# Nanobody mutations at the interface with Cas6/Cse3/CasE

Target, the type I-E CRISPR-associated protein Cas6/Cse3/CasE from Nocardiopsaceae: MKPPEQLWLTRAVLTGAQAAALTRNASHMHRKVMAMFPDGLGDQARRTAGALYRLEPSGPRIQLLVQSGIAPDLTGFDQARTVSLLPLLENLTRGRTVHYRIAANPVKAVPDPADPKKRGTRKALYGAEAEKWWRRKAEQAGLAPDLVSSQRHDLASDPPLTRHKRARHQDPGEEGKAKRLFNSGVRFDGTAEITDPDLLLPALLEGIGRGRSYGLGMLSLAPAGRR

Starting binder, a 120-residue nanobody: QVQLQESGGGLVQPGGSLRLSCAASGLTDGINIMSWYRQAPGKERELVATTYGSGTTIQYADSVKGRFTISRDNAKNTVSLQMNSLKPEDTAVYYCNLVKIYLTDFDDYWGQGTQVTVSS

The predicted pose of the binder on its target:
């Protein structure tokens, strides 16, 4: 994959009202993020903008973090700033140690006990099983994790889940959407060695795992040492 | 903790030159982006110049292009602003800024500011 000409990281510190609104409903969060980008991006607007995002605590407040390939419009946020991540890309070389953070939806397929040939459900993973899931995903992304820690990554509110919701065609990462799985994310932090930059670059740009339209899968990296 | 030490301000006649310098200490893991900002009395602080990464990516405000040059010495962790062909409208307090990006944390650090006055 060719390195992009632009890559942006935006931090917006949310007001109490914004935090409450965005954390209550994942569709509102997605819509608020996509409003930072032009309307004419077509049916796959998130992918076209290269947008990934995550909510995090920032001291006593909540921050919204957005990675994008298009410079975002910060209108609608009182305290927001965008910086280029191109310097990070300069540091993604084989053998380098990085610090990482990612909130993801670790799952495994569970066969239907009544009919093993029938599509079963997905079961959320926690603890050691989630960390095993992450190690496998990281290796597929060209990272060799050394330190791994995990903790629950809540979106602050759990809207009622229904089995009747289905993924829309314009958002293919949401096939067979099960809202409970989005509300049970796991945040991984640690250190890793870069083993394959050619695998790492697309994983960084496209995200890892399910729920990218709902604030999961954004891989954050920092080089070890000063840059 | 990151600390920024600025120097080089002063009084100069129009058409003159000044060189500002900013030394950074306490740098840690992550990406450090260094910039100069300025603030004239009664106005908002504005970006003057910024340098990214290894110093190969540079951005200038339109009002200073061709007259100001930002440079970075990574061995000394310093950033400098060479200001040539100075005009009265360049009069301002100039601030060194460092943005530290560690994973997803943005921390802004600011120097104390140095006064630049361009006057007859």
């Amino acid at each position: 994959m060719k390195p992009p000409e632009q890559l942006w990281l935006t931090r917006a510190v949310l007001t109490g009202a914004q935090a409450a609104a965005l954390t209550r409903n994942a569709s509102h969060m997605h819509r608020k993020v996509m409003a930072m980008f032009p309307d004419g991006l077509g049916d796959q607007a998130r992918r076209t903008a290269g947008a990934l995002y995550r909510l995090e605590p920032s001291g006593p407040r909540i921050q919204l973090l957005v990675q994008s390939g298009i410079a975002p419009d910060l209108t609608g946020f009182d305290q927001a700033r965008t910086v280029s991540l191109l310097p990070l890309l300069e540091n993604l070389t084989r053998g380098r140690t990085v610090h990482y953070r990612i909130a993801a939806n670790p799952v495994k397929a569970v066969p239907d006990p009544a009919d093993p040939k029938k599509r079963g459900t997905r079961k959320a993973l926690y603890g050691a099983e989630a960390e095993k899931w992450w190690r496998r995903k990281a290796e597929q992304a060209g990272l060799a994790p050394d330190l791994v820690s995990s903790q629950r990554h809540d979106l602050a509110s759990d809207p009622p889940l229904t089995r009747h919701k289905r993924a829309r065609h314009q958002d293919p990462g949401e096939e067979g959407k099960a809202k409970r799985l989005f509300n049970s994310g796991v945040r991984f932090d640690g250190t890793a060695e870069i083993t394959d930059p050619d695998l790492l670059l697309p994983a960084l740009l496209e995200g890892i795992g399910r729920g990218r339209s709902y604030g999961l899968g954004m891989l954050s990296l920092a080089p070890a040492g000063r840059r | 903790q990151v600390q920024l030490q600025e120097s080089g301000g002063g009084l100069v006649q129009p058409g003159g030159s000044l060189r500002l310098s900013c030394a950074a200490s306490g740098l840690t893991d992550g990406i450090n982006i260094m910039s100069w900002y300025r603030q004239a009395p009664g106005k908002e602080r504005e970006l003057v110049a910024t340098t990214y990464g290894s110093g190969t990516t540079i951005q200038y405000a339109d009002s200073v292009k061709g007259r100001f040059t930002i440079s970075r010495d990574n061995a000394k962790n310093t950033v400098s602003l060479q200001m040539n062909s100075l005009k009265p409208e360049d009069t301002a307090v100039y601030y060194c800024n460092l943005v530290k990006i560690y994973l997803t944390d943005f921390d802004d650090y600011w120097g104390q500011g140095t006064q630049v006055t361009v006057s007859s």

Residues are numbered sequentially along each chain, not by an antibody scheme. The nanobody's CDR3 loop lies across target strands bearing Leu9, Arg11, Arg81, Val83, His99 and Ala222. CDR1 meets the target's Pro87, Leu88 and C-terminal segment, while CDR2 touches Ser84 and Pro87.

Structures and outcomes alike are computed, with binding changes reflecting how a prediction model rates each variant's interface. Each trial makes one nanobody mutation in the current lead, the best design so far.

## CDR1 beside the target's Pro87 and C-terminus

Trial 1 changes isoleucine 31 to tyrosine, and the variant ranks worse. Ile31 packs against the target's Pro87, Leu88 and Pro223, whereas the tyrosine variant cannot be placed with confidence. A bulky ring with a hydroxyl may fit poorly among these nonpolar side chains.

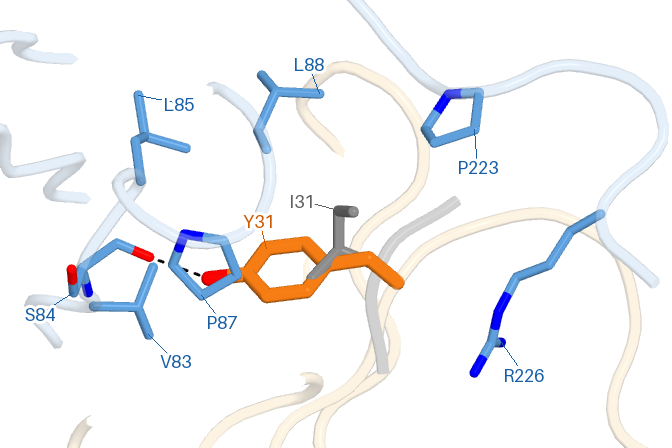
Isoleucine 31 (gray) to tyrosine (orange), with target residues including Pro87, Leu88 and Pro223 in blue. Here and below, any dashes link polar atoms that lie close in one sampled model; only those that persist from model to model count as bonds in the text.

Trial 2, threonine 28 to asparagine, leaves predicted affinity about the same. Both small polar residues only graze the target's Gly225, so there seems little to gain or lose. The starting design remains the current lead.

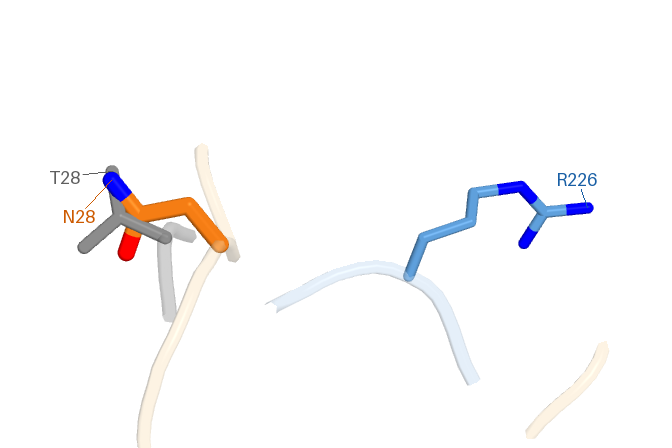
Threonine 28 to asparagine, shown with the target's Arg226.

## CDR3 opposite the target's Arg81

With aspartate 108 to asparagine in trial 3, predicted affinity falls sharply. Asp108 forms a salt bridge with the target's Arg81, and the variant has no dependable pose. Asparagine is similar in shape but neutral, which suggests that the charge matters.

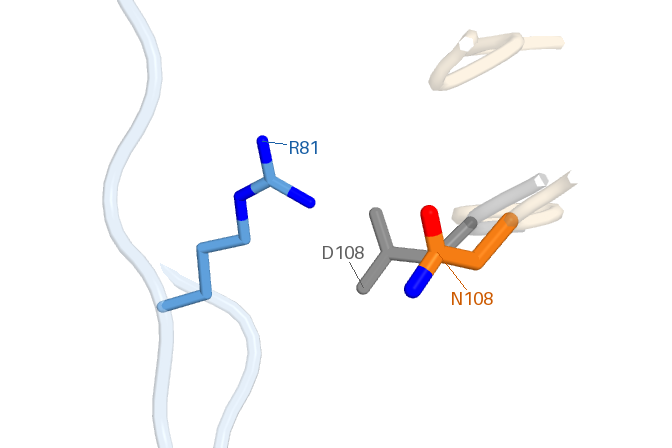
Aspartate 108 to asparagine, shown with the target's Arg81.

Trial 4 takes aspartate 108 to serine, giving what is expected to be a weaker binder. Serine also cannot form the salt bridge, and the pose is again uncertain. The contacts do not explain why it costs less than asparagine. Asp108 stays.

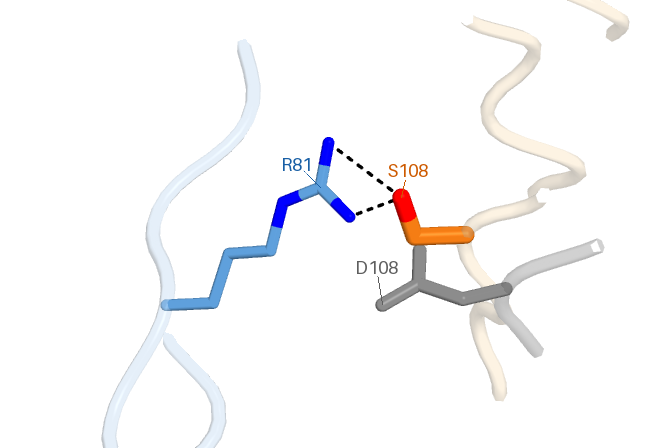
Aspartate 108 to serine, shown with the target's Arg81.

## The rim of the interface

In trial 5, leucine 27 to arginine in CDR1 ranks worse. Leu27 only brushes the target's Arg226, and the variant yields no reliable placement. Repulsion between the two arginines is a plausible but unconfirmed cause.

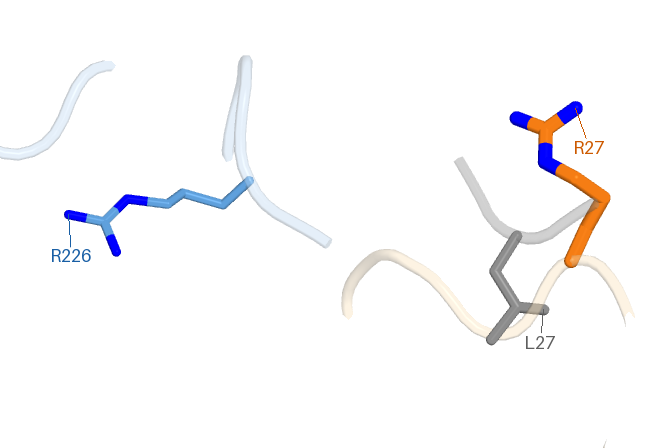
Leucine 27 to arginine, shown with the target's Arg226.

Trial 6 changes tyrosine 52 to isoleucine in CDR2, with no clear shift in rank. Tyr52 packs on the target's Ser84 and Pro87, while isoleucine keeps only Pro87. The aromatic ring appears dispensable here, but the mutation is not carried forward.

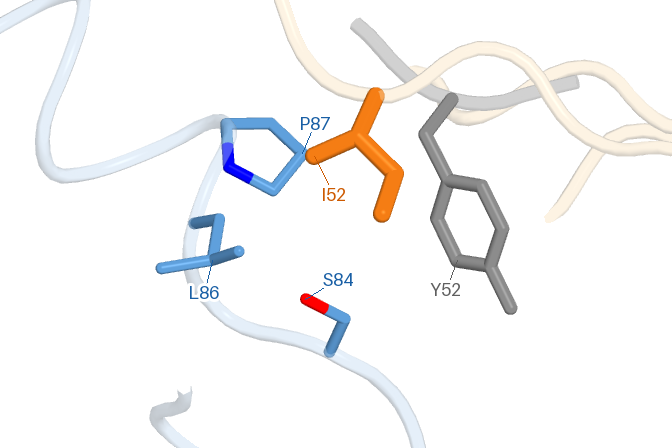
Tyrosine 52 to isoleucine, shown with the target's Ser84, Leu86 and Pro87.

Predicted affinity holds steady in trial 7, aspartate 105 to serine. Neither residue makes a persistent target contact from this CDR3 position in these structures. Asp105 is retained.

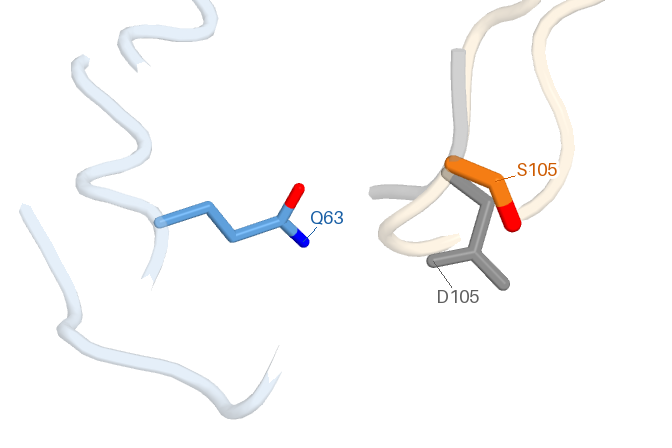
Aspartate 105 to serine, shown with the target's Gln63.

## The middle of CDR3 against the target's strands

Trial 8, leucine 103 to proline, ranks better and becomes the current lead. Leu103 packs on the target's His99, Tyr100 and Ser220 through Ala222. Proline keeps most of this packing, trades Leu221 for Arg101, and adds backbone hydrogen bonds to Arg54 and Ser220. Its ring restricts the backbone and may hold the loop in a favorable shape.

The effects spread along the nanobody: Asp105 gains a salt bridge to the target's Arg11, and Val99 and Thr104 gain packing on the target's Val83 and Arg101, respectively. In CDR1, Asp29 loses its hydrogen bonds to the target's His99 and Gly225 and its packing on Ala224.

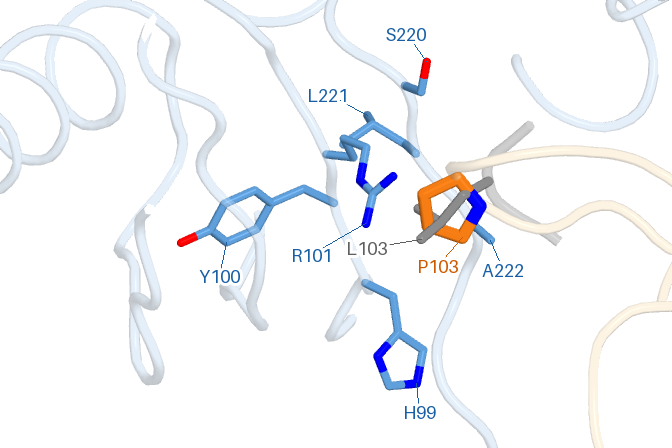
Leucine 103 to proline, shown with target residues including His99, Tyr100, Arg101 and Ser220.

Trial 9 changes phenylalanine 106 to valine, and the variant is expected to be a much weaker binder. Phe106 covers the target's Leu9, Arg11, Arg81 and Val83, and its backbone hydrogen-bonds to Arg11. No trustworthy pose emerges with valine, which may be too short to fill this patch.

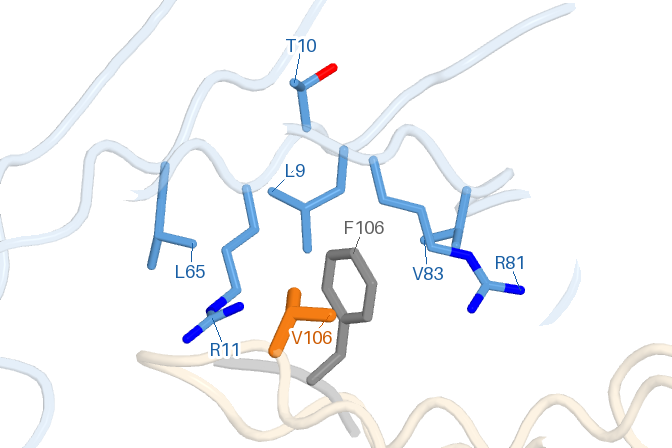
Phenylalanine 106 to valine, shown with target residues including Leu9, Arg11, Arg81 and Val83.

With phenylalanine 106 to isoleucine in trial 10, predicted affinity rises. Isoleucine preserves the backbone hydrogen bond and the packing on the target's Leu9, Arg11 and Val83, exchanging Arg81 for Thr10. In CDR1, Asp29 regains its hydrogen bond to the target's His99, and Leu27 packs on the target's Arg226. The patch seems to need more reach than valine offers, but no aromatic ring. Ile106 joins Pro103 in the current lead.

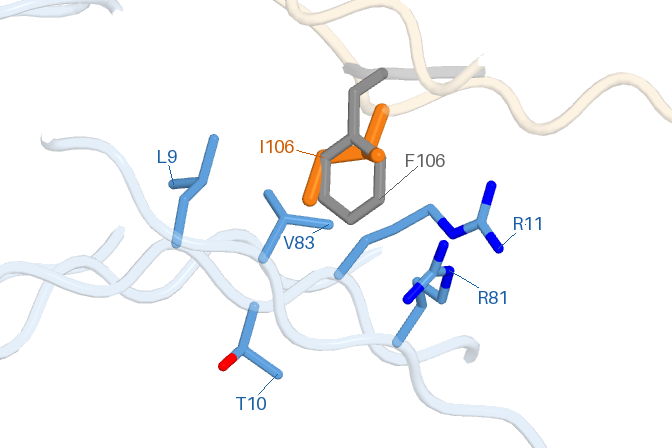
Phenylalanine 106 to isoleucine, shown with target residues including Leu9, Thr10, Arg11 and Val83.

Trial 11, proline 103 to tryptophan, ranks far worse. Pro103 sits against the target's His99 through Arg101 and Ser220 through Ala222, while the tryptophan variant has no well-defined pose. The indole is probably too large for a site that accepts leucine and proline, and the backbone restraint is also lost. Pro103 stays.

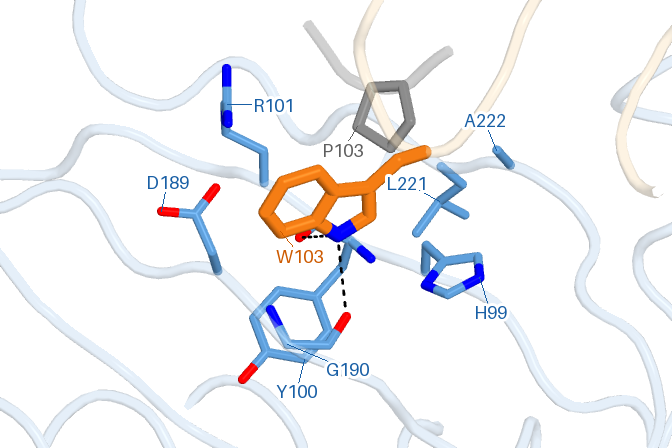
Proline 103 to tryptophan, shown with target residues including His99, Tyr100, Arg101 and Ala222.

## CDR3 over the target's Val83

Predicted affinity drops steeply in trial 12, valine 99 to leucine. Both residues pack on the target's Val83, so the local contact does not explain the result. The visible losses are in CDR1, where Gly30 gives up a backbone hydrogen bond to the target's Arg227 and Ile31 no longer touches the target's Asn91. Leucine's different branching may shift how the loops sit.

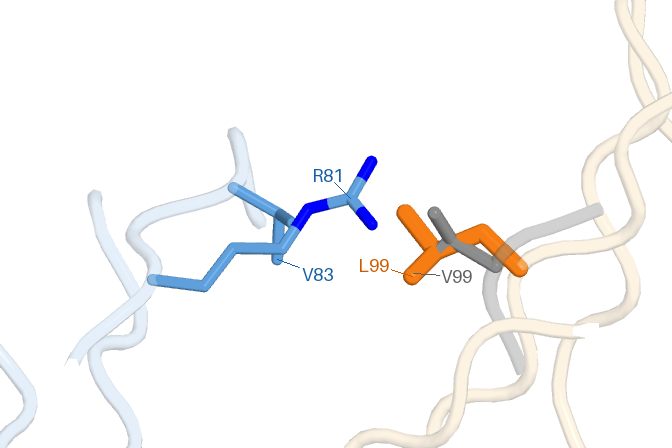
Valine 99 to leucine, shown with the target's Arg81 and Val83.

Trial 13 shortens isoleucine 101 to valine, and the ranking is essentially unchanged. Ile101 packs on the target's Val83 and Leu85, whereas valine only skims these, Leu9 and Ala222. Close packing here appears to contribute little. The current lead keeps Val99 and Ile101.

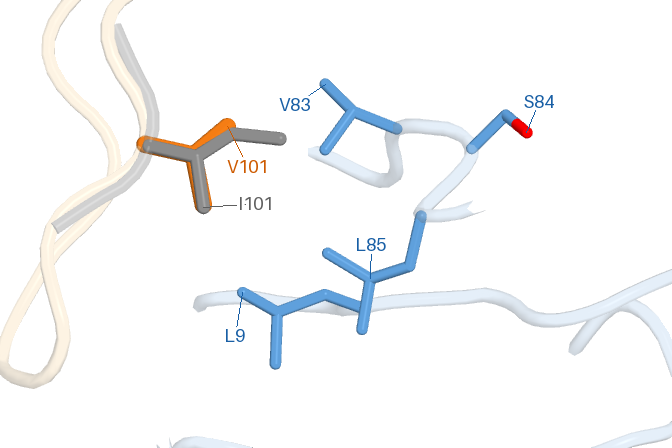
Isoleucine 101 to valine, shown with target residues including Leu9, Val83 and Leu85.

## CDR1 against the target's Pro87 and Leu88

Trial 14 changes isoleucine 31 to leucine, and the variant is expected to be a stronger binder. Leucine keeps the packing on the target's Pro87, Leu88 and Pro223 and drops the contact with Asn91, so no new contact accounts for the gain. Its shape may suit this nonpolar patch better, without the bulk of tyrosine. Leu31 is carried forward.

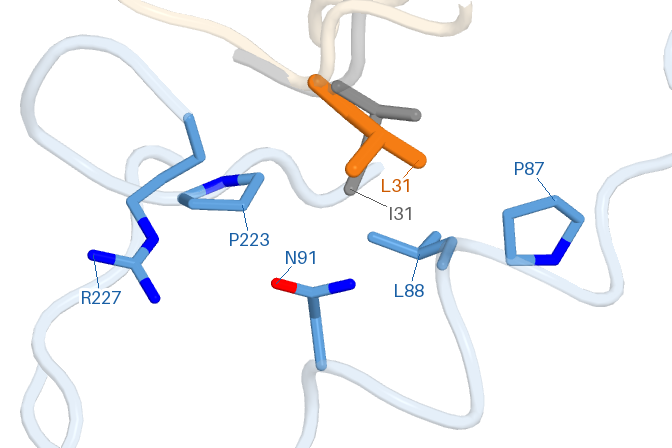
Isoleucine 31 to leucine, shown with target residues including Pro87, Leu88, Asn91 and Pro223.

## The CDR3 base and CDR2

In trial 15, valine 99 to isoleucine ranks level with the current lead and is not adopted. Packing on the target's Val83 persists. Isoleucine is as large as leucine but branches at the beta carbon like valine, so branching may matter more than size here.

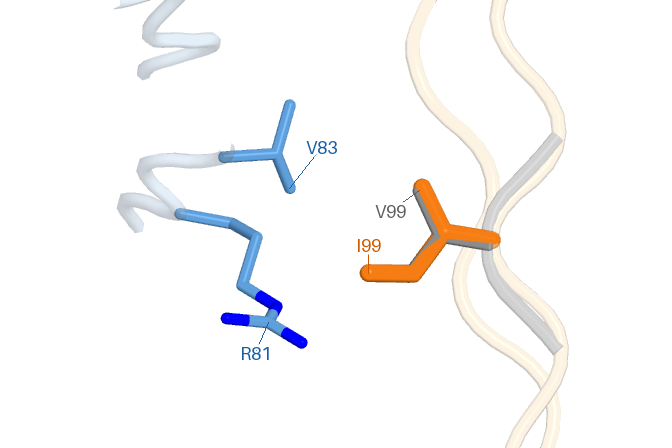
Valine 99 to isoleucine, shown with the target's Arg81 and Val83.

Trial 16, threonine 57 to arginine in CDR2, leaves predicted affinity much as it was. Thr57 has no lasting target contact, while arginine forms a salt bridge with the target's Glu90. The nanobody's Val99, however, loses its packing on the target's Val83. The changes may offset each other, or a salt bridge at the rim may simply add little. Thr57 stays.

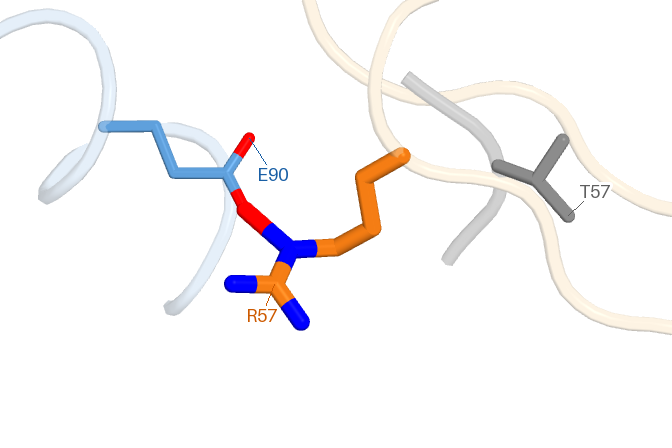
Threonine 57 to arginine, shown with the target's Glu90.

## The resulting interface

The best design overall carries Leu31, Pro103 and Ile106. It ranks far better than the starting nanobody, and its predicted interface is moderately confident.

Final sequence: QVQLQESGGGLVQPGGSLRLSCAASGLTDGLNIMSWYRQAPGKERELVATTYGSGTTIQYADSVKGRFTISRDNAKNTVSLQMNSLKPEDTAVYYCNLVKIYPTDIDDYWGQGTQVTVSS

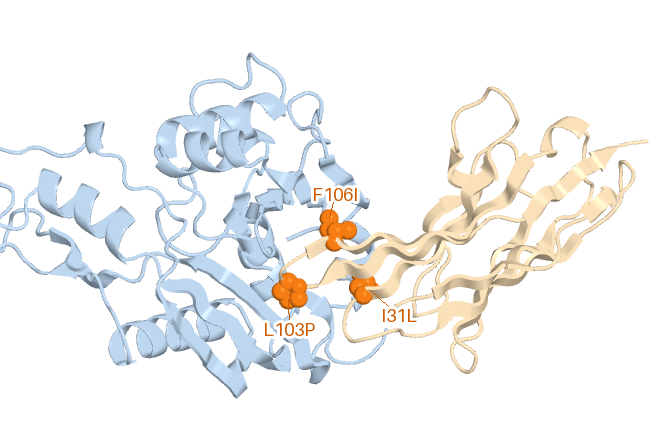
The final complex, with the target in pale blue, the nanobody in pale orange and the side chains that differ from the start as orange spheres.

The predictions favor a binder that grips this target mainly through CDR3. Position 103 does best with a compact proline against the target's His99 through Arg101 and Ser220 through Ala222. Position 106 prefers isoleucine over the target's Leu9, Arg11 and Val83, and position 108 calls for a negative charge facing Arg81. A beta-branched valine or isoleucine suits position 99. In CDR1, position 31 favors leucine against the target's Pro87, Leu88 and Pro223.

Positions 28, 52, 57 and 101 tolerate the substitutions tried, as does 105, although it was tested only before its salt bridge appeared. The predictions argue against large aromatics at 31 and 103, valine at 106, leucine at 99, a neutral residue at 108 and arginine at 27. Across this site, they reward nonpolar side chains of closely matched size and shape, together with an aspartate paired to the target's Arg81.